The target is an RNA polymerase sigma-70 factor of the ECF subfamily, from Thermoflavifilum.

Target sequence: MACPVHILSLWQRMCHDEGEKAYRMIFDYFYDRLLRFAISYISIREEAEEIVLDVFVNVWLHREKLKKIQSPDTYLFISVRNRCLNYFRHSSRSSSYVVNDSGQAADLTDRSDPQKEIELKQLHTTLENAMNQLPLQSRLVFKLIREEKMTYKEVAEILQISVRTVETHLQRAIQKLRVILREQITEYNIRK

Starting minibinder: MLEELAKHFVEIFARIFKRAVKKIAKFYKENGLEDKLESEVKLMAEVFESASKRMKEYYEEKKQ

Computed backbone of the complex, before any changes:
Amino acid sequence: MACPVHILSLWQRMCHDEGEKAYRMIFDYFYDRLLRFAISYISIREEAEEIVLDVFVNVWLHREKLKKIQSPDTYLFISVRNRCLNYFRHSSRSSSYVVNDSGQAADLTDRSDPQKEIELKQLHTTLENAMNQLPLQSRLVFKLIREEKMTYKEVAEILQISVRTVETHLQRAIQKLRVILREQITEYNIRK
Amino acid sequence: MLEELAKHFVEIFARIFKRAVKKIAKFYKENGLEDKLESEVKLMAEVFESASKRMKEYYEEKKQ
């Protein structure tokens, strides 16, 4: 298992003297990842950004108390989840399940070939659409395991479910995605 | 591209930043650290500006 040992070291520097540079580096490492996670709960991007930014303000203000944190990833994801759940308690009405855009970072795309870039965007959109058809818990489990590469134990801790429930949600997500993507591939071939 | 979209983002991030500054100011006054307030607000402004730039890039890509 690859350990991001530099992240824990960076976290410790943030919590001590002159930690501003370390804080900016932690922000750059985590912001987009936490935002993608928050958007799974809160489809309005501006509100998800406010939640993630508030987590970072709180981290800086209280950094001396955070020296003992052994897993910054887990701490930050739990902090975002807790604020997302609290947002729902205070948002009396509906929320909007609004069009959850696919919210993707384009920097993962190889830009040396324009035709290849178009094809990769189409595949990414297809996968994102399929993932949006998953129930929320299965989608969160799949994203944390496959995209964030977290262990089952870390996901269980973040989502407050058992490891066995993580396994069950992951298996369900994989199975449902396989069915959805196969149907989309078949439909594409028929229309050609 | 659209001036109206850019104005919308400025308004959203200004609102979020104003709430954050109010929280920061309250924290530093309650802890007797008012002399550090300006530098702390400057750091948060840099972080929020980075987030605002990421949001503008997201919407610009979506419109293309």
């Amino acid at each position: 298992m690859a350990c991001p040992v530099h992240i824990l070291s960076l976290w410790q520097r943030m919590c001590h003297d002159e930690g501003e540079k370390a804080y900016r580096m932690i922000f750059d490492y985590f912001y987009d990842r936490l935002l993608r996670f928050a958007i799974s709960y809160i489809s309005i991007r501006e509100e998800a950004e406010e939640i993630v930014l508030d987590v970072f303000v709180n981290v800086w203000l209280h950094r001396e108390k955070l020296k003992k944190i052994q897993s910054p990833d887990t701490y930050l994801f739990i902090s975002v989840r807790n604020r997302c759940l609290n947002y729902f308690r205070h948002s009396s009405r509906s929320s909007s399940y609004v069009v959850n855009d696919s919210g993707q970072a384009a920097d993962l795309t190889d830009r040396s070939d324009p035709q290849k870039e178009i094809e990769l965007k189409q595949l990414h959109t297809t996968l994102e659409n399929a993932m949006n058809q998953l129930p929320l818990q299965s989608r969160l489990v799949f994203k944390l395991i496959r995209e964030e590469k977290m262990t089952y134990k870390e996901v269980a801790e973040i989502l407050q479910i058992s490891v066995r429930t993580v396994e069950t949600h992951l298996q369900r997500a994989i199975q449902k995605l396989r069915v959805i993507l196969r149907e989309q591939i078949t439909e594409y071939n028929i229309r050609k | 591209m659209l001036e109206e979209l850019a104005k919308h983002f400025v308004e959203i991030f200004a609102r979020i930043f104003k709430r954050a500054v109010k929280k920061i100011a309250k924290f530093y006054k309650e802890n007797g650290l008012e002399d550090k307030l300006e530098s702390e607000v400057k750091l948060m402004a840099e972080v929020f500006e980075s987030a605002s730039k990421r949001m503008k890039e997201y919407y610009e890509e979506k419109k293309q």

All structures and binding effects described here come from computational prediction, and none was measured in a laboratory.

What does Lys23Gln do in the binder's second helix?

Result: The mutant is predicted to bind more weakly. Lysine forms a salt bridge with target Asp54, though it lies near the like-charged Arg83. Neutral glutamine hydrogen-bonds to target Asn58 instead, and binder Phe9 gains contact with target Glu46. The lost salt bridge probably outweighs these gains.

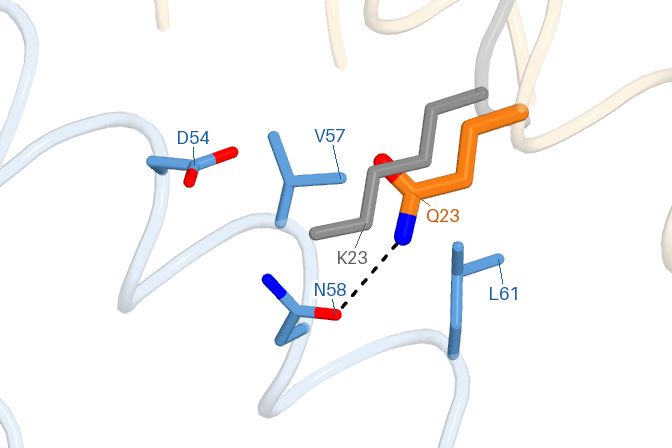
Lys23Gln beside target Asp54, Val57, Asn58 and Leu61, with the old side chain gray, the new one orange and target residues blue. Each close-up shows one of several predicted models, with close polar atoms joined by dashes; the text counts only contacts that most of the models share.

One turn along, how does Phe27Tyr fare?

Result: Predicted binding is reduced. Both rings rest against target Leu61 and His62, and tyrosine adds a hydrogen bond to the Leu61 backbone. The contacts alone do not explain the decline.

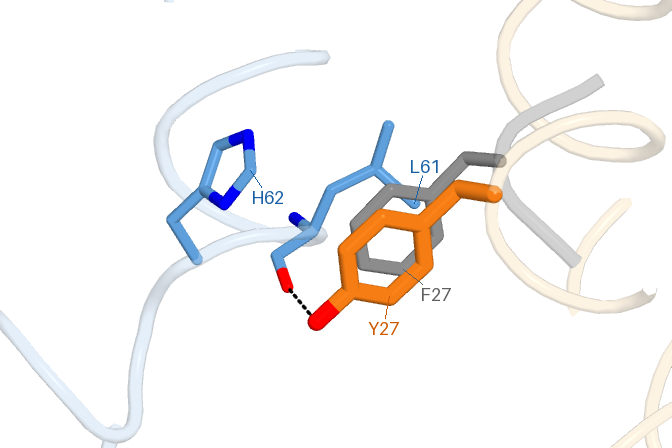
Phe27Tyr with target Leu61 and His62.

What happens with Ile24Leu, in the same helix?

Result: Predicted binding is weaker. Isoleucine touches target Val57, whereas leucine touches Leu61. Elsewhere, binder Ile16 reaches target Leu53, and binder Glu40 no longer sits near target Glu20. Since the isomers are similarly hydrophobic, shape may be what matters.

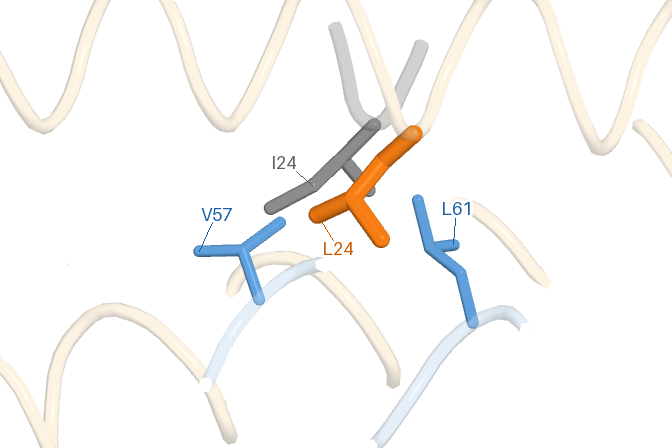
Ile24Leu with target Val57 and Leu61.

How does the binder respond to Phe27Ala?

Result: It is predicted to bind more weakly. The modelled placement becomes uncertain, perhaps because a methyl group cannot cover target Leu61 and His62 as the ring does.

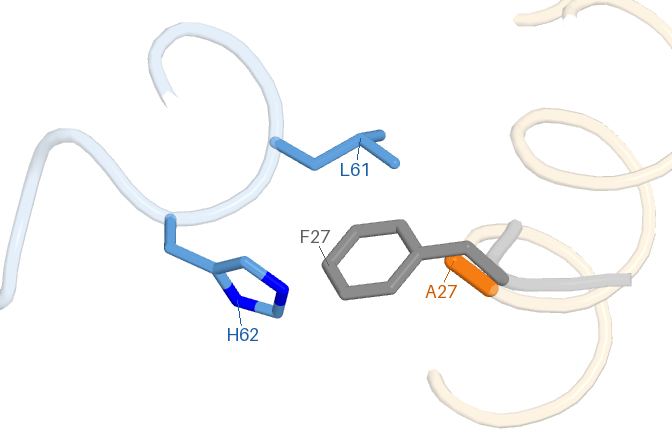
Phe27Ala with target Leu61 and His62.

In the binder's third helix, what does Met44Ala do?

Result: Predicted binding is far weaker, with no reliable arrangement of the complex. Methionine's flexible side chain nestles among target Tyr23, Val57 and Trp60, and alanine presumably leaves that hydrophobic site unfilled.

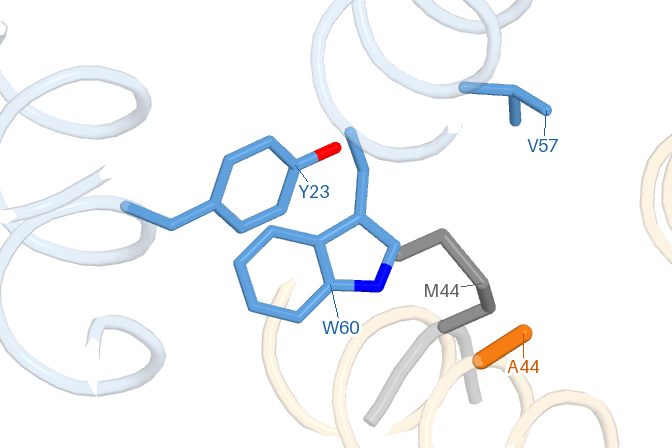
Met44Ala with target Tyr23, Val57 and Trp60.

What about Ala51Ser, two turns further on?

Result: Predicted binding is reduced, and the binder's position is in doubt. Alanine sits against target Tyr31 and Leu53, a largely nonpolar setting that may suit a hydroxyl poorly.

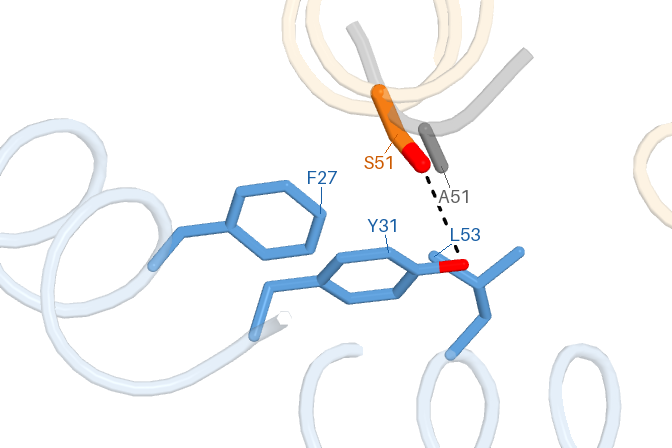
Ala51Ser with target Phe27, Tyr31 and Leu53.

What follows when Glu11Pro, Ile16Phe, Ala25Glu and Glu49Val arrive together?

Result: The mutant is predicted to bind more tightly and becomes the template, the design that subsequent mutants build on. Binder positions 11, 25 and 49 make no steady target contact before or after. In the second helix, Ile16 touches target Glu50, while the larger Phe16 spans target Glu46 too. Broader coverage could help, but no single mutation can be credited.

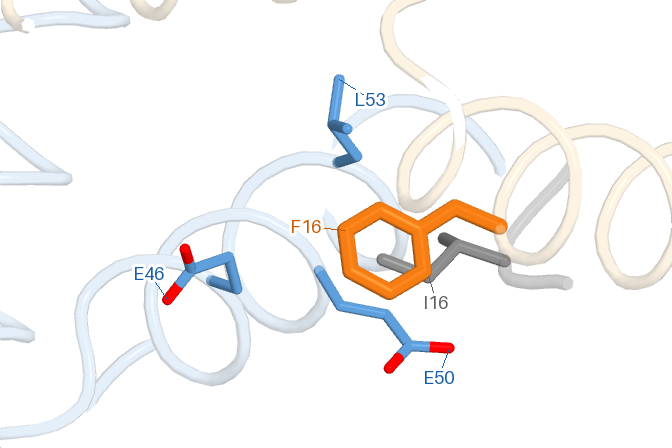
Ile16Phe with target Glu46, Glu50 and Leu53.

How does Phe13Glu, in the second helix, affect this template?

Result: Predicted binding is greatly reduced. Phenylalanine lies against target Glu49 and Leu53, while glutamate finds no lasting partner and is probably repelled by this acidic stretch. Binder Ala51 gains target Phe27, but binder Arg54 loses target Tyr31, and binder Met55 and Tyr59 lose target Glu46.

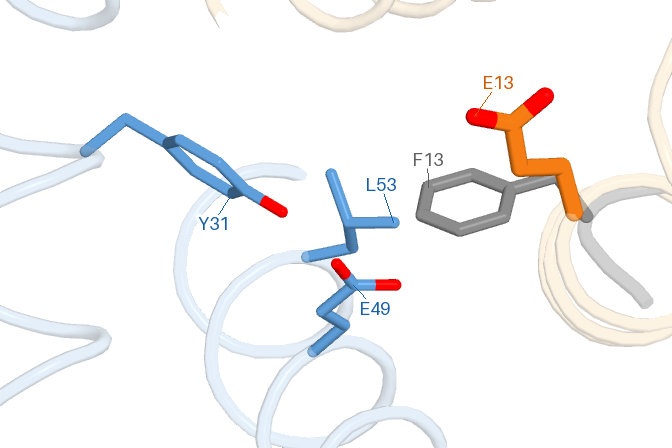
Phe13Glu with target Tyr31, Glu49 and Leu53.

What is the effect of nearby Arg15His?

Result: Predicted binding is essentially unchanged, and the template keeps arginine. Arg15 forms a salt bridge with target Glu50 in the starting design but now only grazes Glu47 and Glu50. Histidine makes no steady contact, so there seems little to lose.

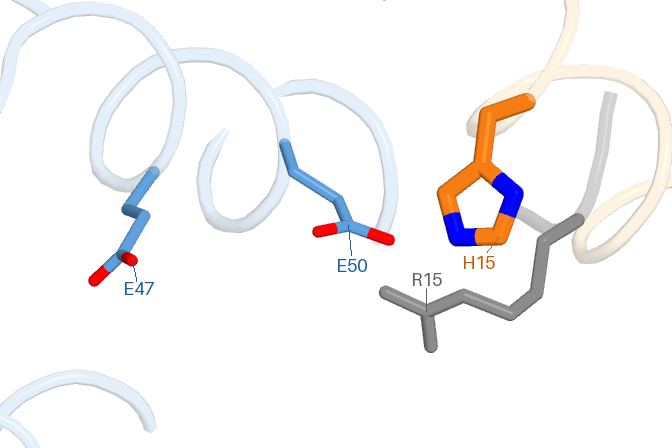
Arg15His with target Glu47 and Glu50.

Late in the third helix, what does Met55Ser do?

Result: Predicted binding is improved, and Ser55 joins the template. Methionine leans on target Glu46 and Glu49, whereas serine hydrogen-bonds to the latter. A small hydroxyl plausibly suits these carboxylates better than a long hydrophobic chain.

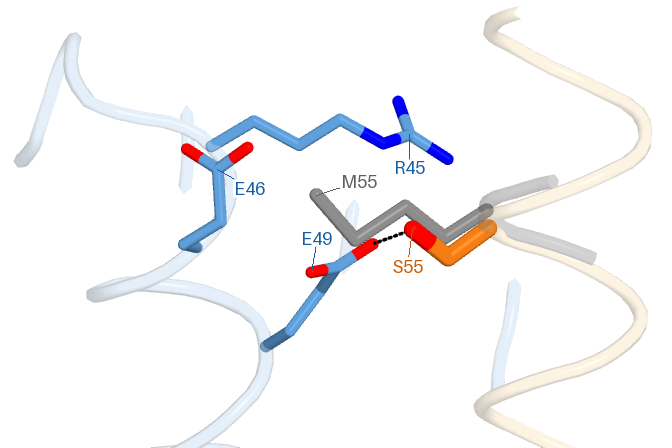
Met55Ser with target Arg45, Glu46 and Glu49.

How do Ile12Leu, Phe27Arg, Val47Glu and Phe48Leu fare as a set?

Result: The mutant is predicted to bind far more weakly, and cannot be placed reliably. In the template, binder Ile12 meets target Glu46, and binder Phe27 meets target Leu61 and His62. Binder Val47 touches target Tyr23 and Phe27, while binder Phe48 covers target Leu53 and Val57. Putting charges into hydrophobic contacts is a likely cost, though the mutations' effects cannot be separated.

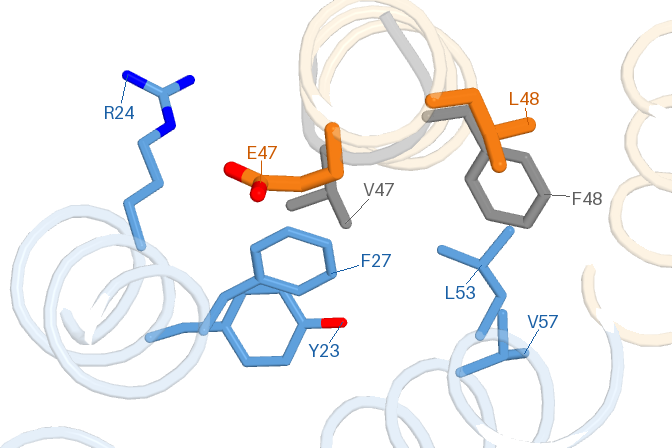
Val47Glu and Phe48Leu with target Tyr23, Arg24, Phe27, Leu53 and Val57.

What does Val47Ile do in the middle of the third helix?

Result: Predicted binding stays about the same, so valine remains. Isoleucine keeps the contacts with target Tyr23 and Phe27 and also reaches Arg24. The site apparently has room for the extra carbon without rewarding it.

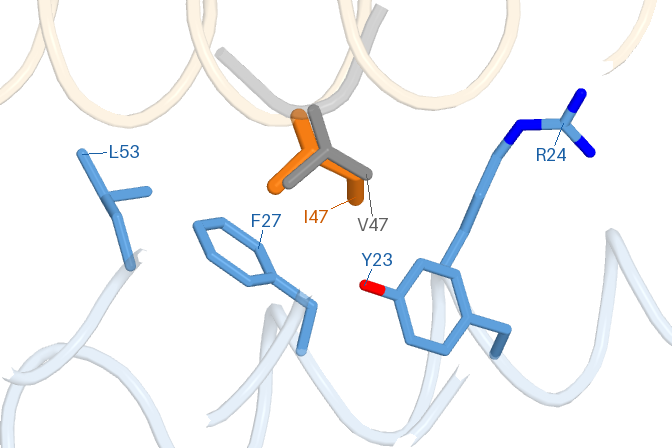
Val47Ile with target Tyr23, Arg24, Phe27 and Leu53.

What comes of the charge reversal Arg54Asp, in the same helix?

Result: Predicted binding is weaker. Arginine forms salt bridges with target Asp28 and Asp32 and lies against Tyr31. Aspartate gives these up and puts a negative charge near Asp32, the likely cause. Meanwhile, binder Phe16 gains target Leu53, binder Ala51 shifts from target Leu53 to Phe27, and binder Tyr59 loses its hydrogen bond to target Glu46.

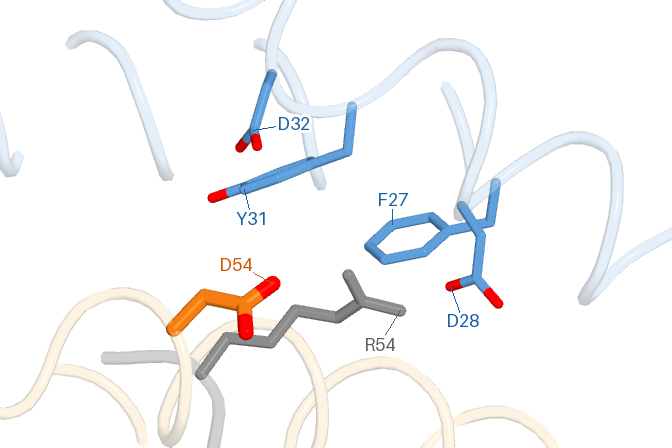
Arg54Asp with target Phe27, Asp28, Tyr31 and Asp32.

Early in the third helix, how does Glu40Ser fare?

Result: The mutant is predicted to bind more tightly, and becomes the template. Glutamate touches and hydrogen-bonds to target Trp60, but sits near the negative target Glu20. Serine still hydrogen-bonds to Trp60, so relief from repulsion may explain the gain.

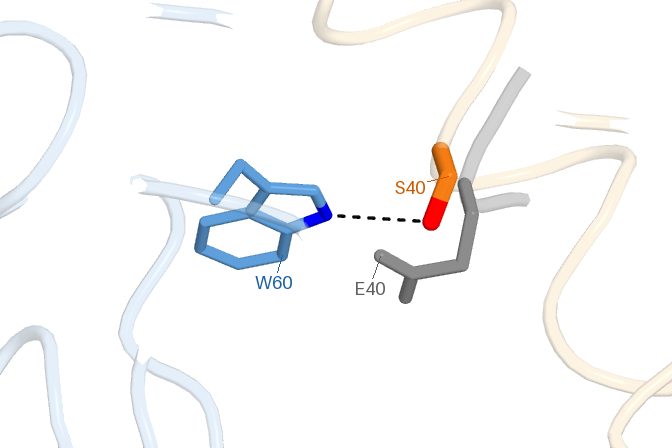
Glu40Ser with target Trp60.

Back in the second helix, what does Lys23Arg do?

Result: Predicted binding is essentially unchanged, and lysine stays. In this template, Lys23 both pairs with target Asp54 and hydrogen-bonds to Asn58. Arginine does likewise, adds contact with target Val57 and is no longer close to Arg83. Taken with the glutamine mutant, this suggests that positive charge is what counts.

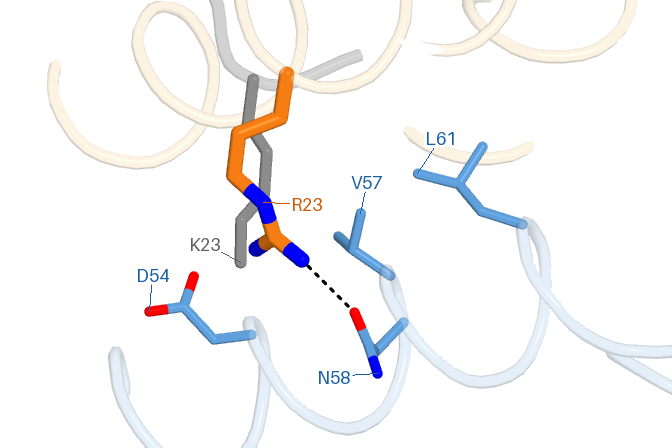
Lys23Arg with target Asp54, Val57, Asn58 and Leu61.

What happens with Ala51Leu?

Result: Predicted binding is reduced. Leucine keeps target Tyr31 and Leu53 and adds Phe27, while binder Phe16 gains target Leu53. However, binder Met44 loses target Val57, and binder Arg54 loses target Tyr31 and its salt bridge to Asp32. The added bulk seems to dislodge neighbors along the third helix.

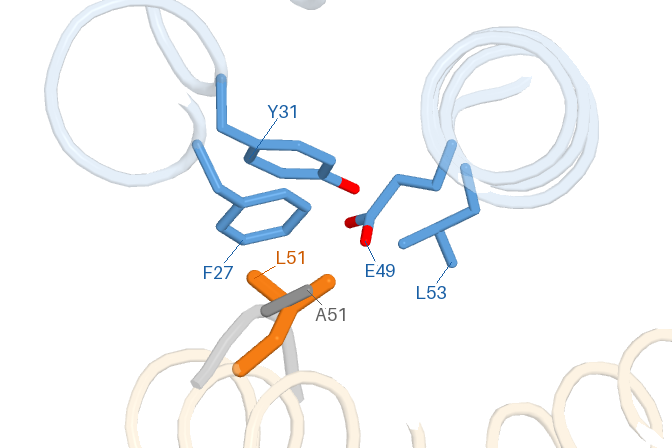
Ala51Leu with target Phe27, Tyr31, Glu49 and Leu53.

How does Val47Ile behave now that the template carries Ser40?

Result: Again, predicted binding is about the same, and valine is retained. Isoleucine once more adds target Arg24 to Tyr23 and Phe27, with no clear benefit.

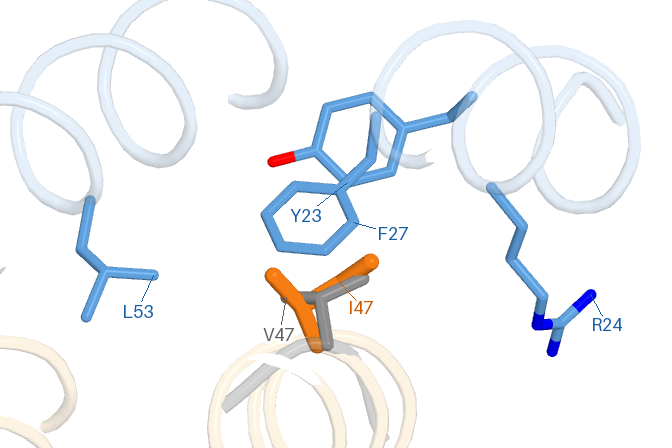
Val47Ile in the Ser40 template, with target Tyr23, Arg24, Phe27 and Leu53.

And what does Ala51Ser do in this template?

Result: The mutant is predicted to bind more weakly. Serine keeps target Tyr31 but loses Leu53. Binder Tyr59 still touches target Glu46, but its hydrogen bond moves to target Glu49. With serine and leucine both faring worse, this spot appears to need something small and nonpolar.

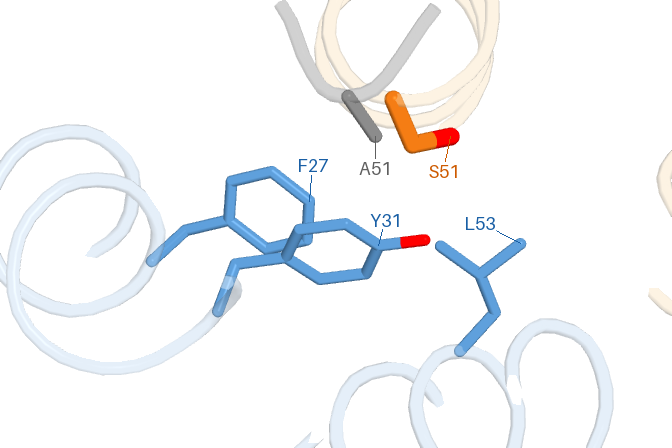
Ala51Ser in the Ser40 template, with target Phe27, Tyr31 and Leu53.

The best design overall carries Glu11Pro, Ile16Phe, Ala25Glu, Glu40Ser, Glu49Val and Met55Ser. It is predicted to bind far more tightly than the starting design, with a confidently modelled interface.

Final sequence: MLEELAKHFVPIFARFFKRAVKKIEKFYKENGLEDKLESSVKLMAEVFVSASKRSKEYYEEKKQ

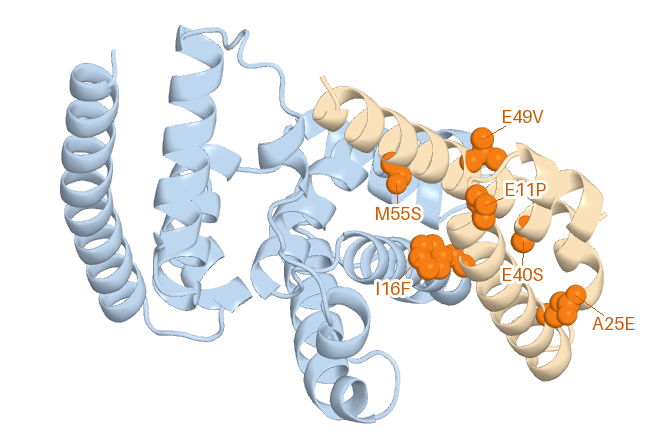
The final complex, with the target pale blue, the binder pale orange and side chains that differ from the start as orange spheres.

For this target, the predictions favor a well-fitted hydrophobic center. Binder Met44 fills the site between target Tyr23, Val57 and Trp60, and binder Phe13 covers target Leu53. Phenylalanine is preferred at binder position 27, isoleucine at 24 and alanine at 51, while 47 accepts valine or isoleucine. Binder Phe16 and Phe48 add contact, though neither was changed alone.

Around that center, the predictions favor positive side chains facing the target's aspartates: lysine or arginine at binder position 23, and arginine at 54. Serines suit binder positions 40 and 55, hydrogen-bonding to target Trp60 and Glu49. They argue against acidic residues at binder positions 13, 40 and 54, trimming Phe27 or Met44 to alanine, and adding either bulk or a hydroxyl at 51. An extra contact alone does not ensure stronger predicted binding.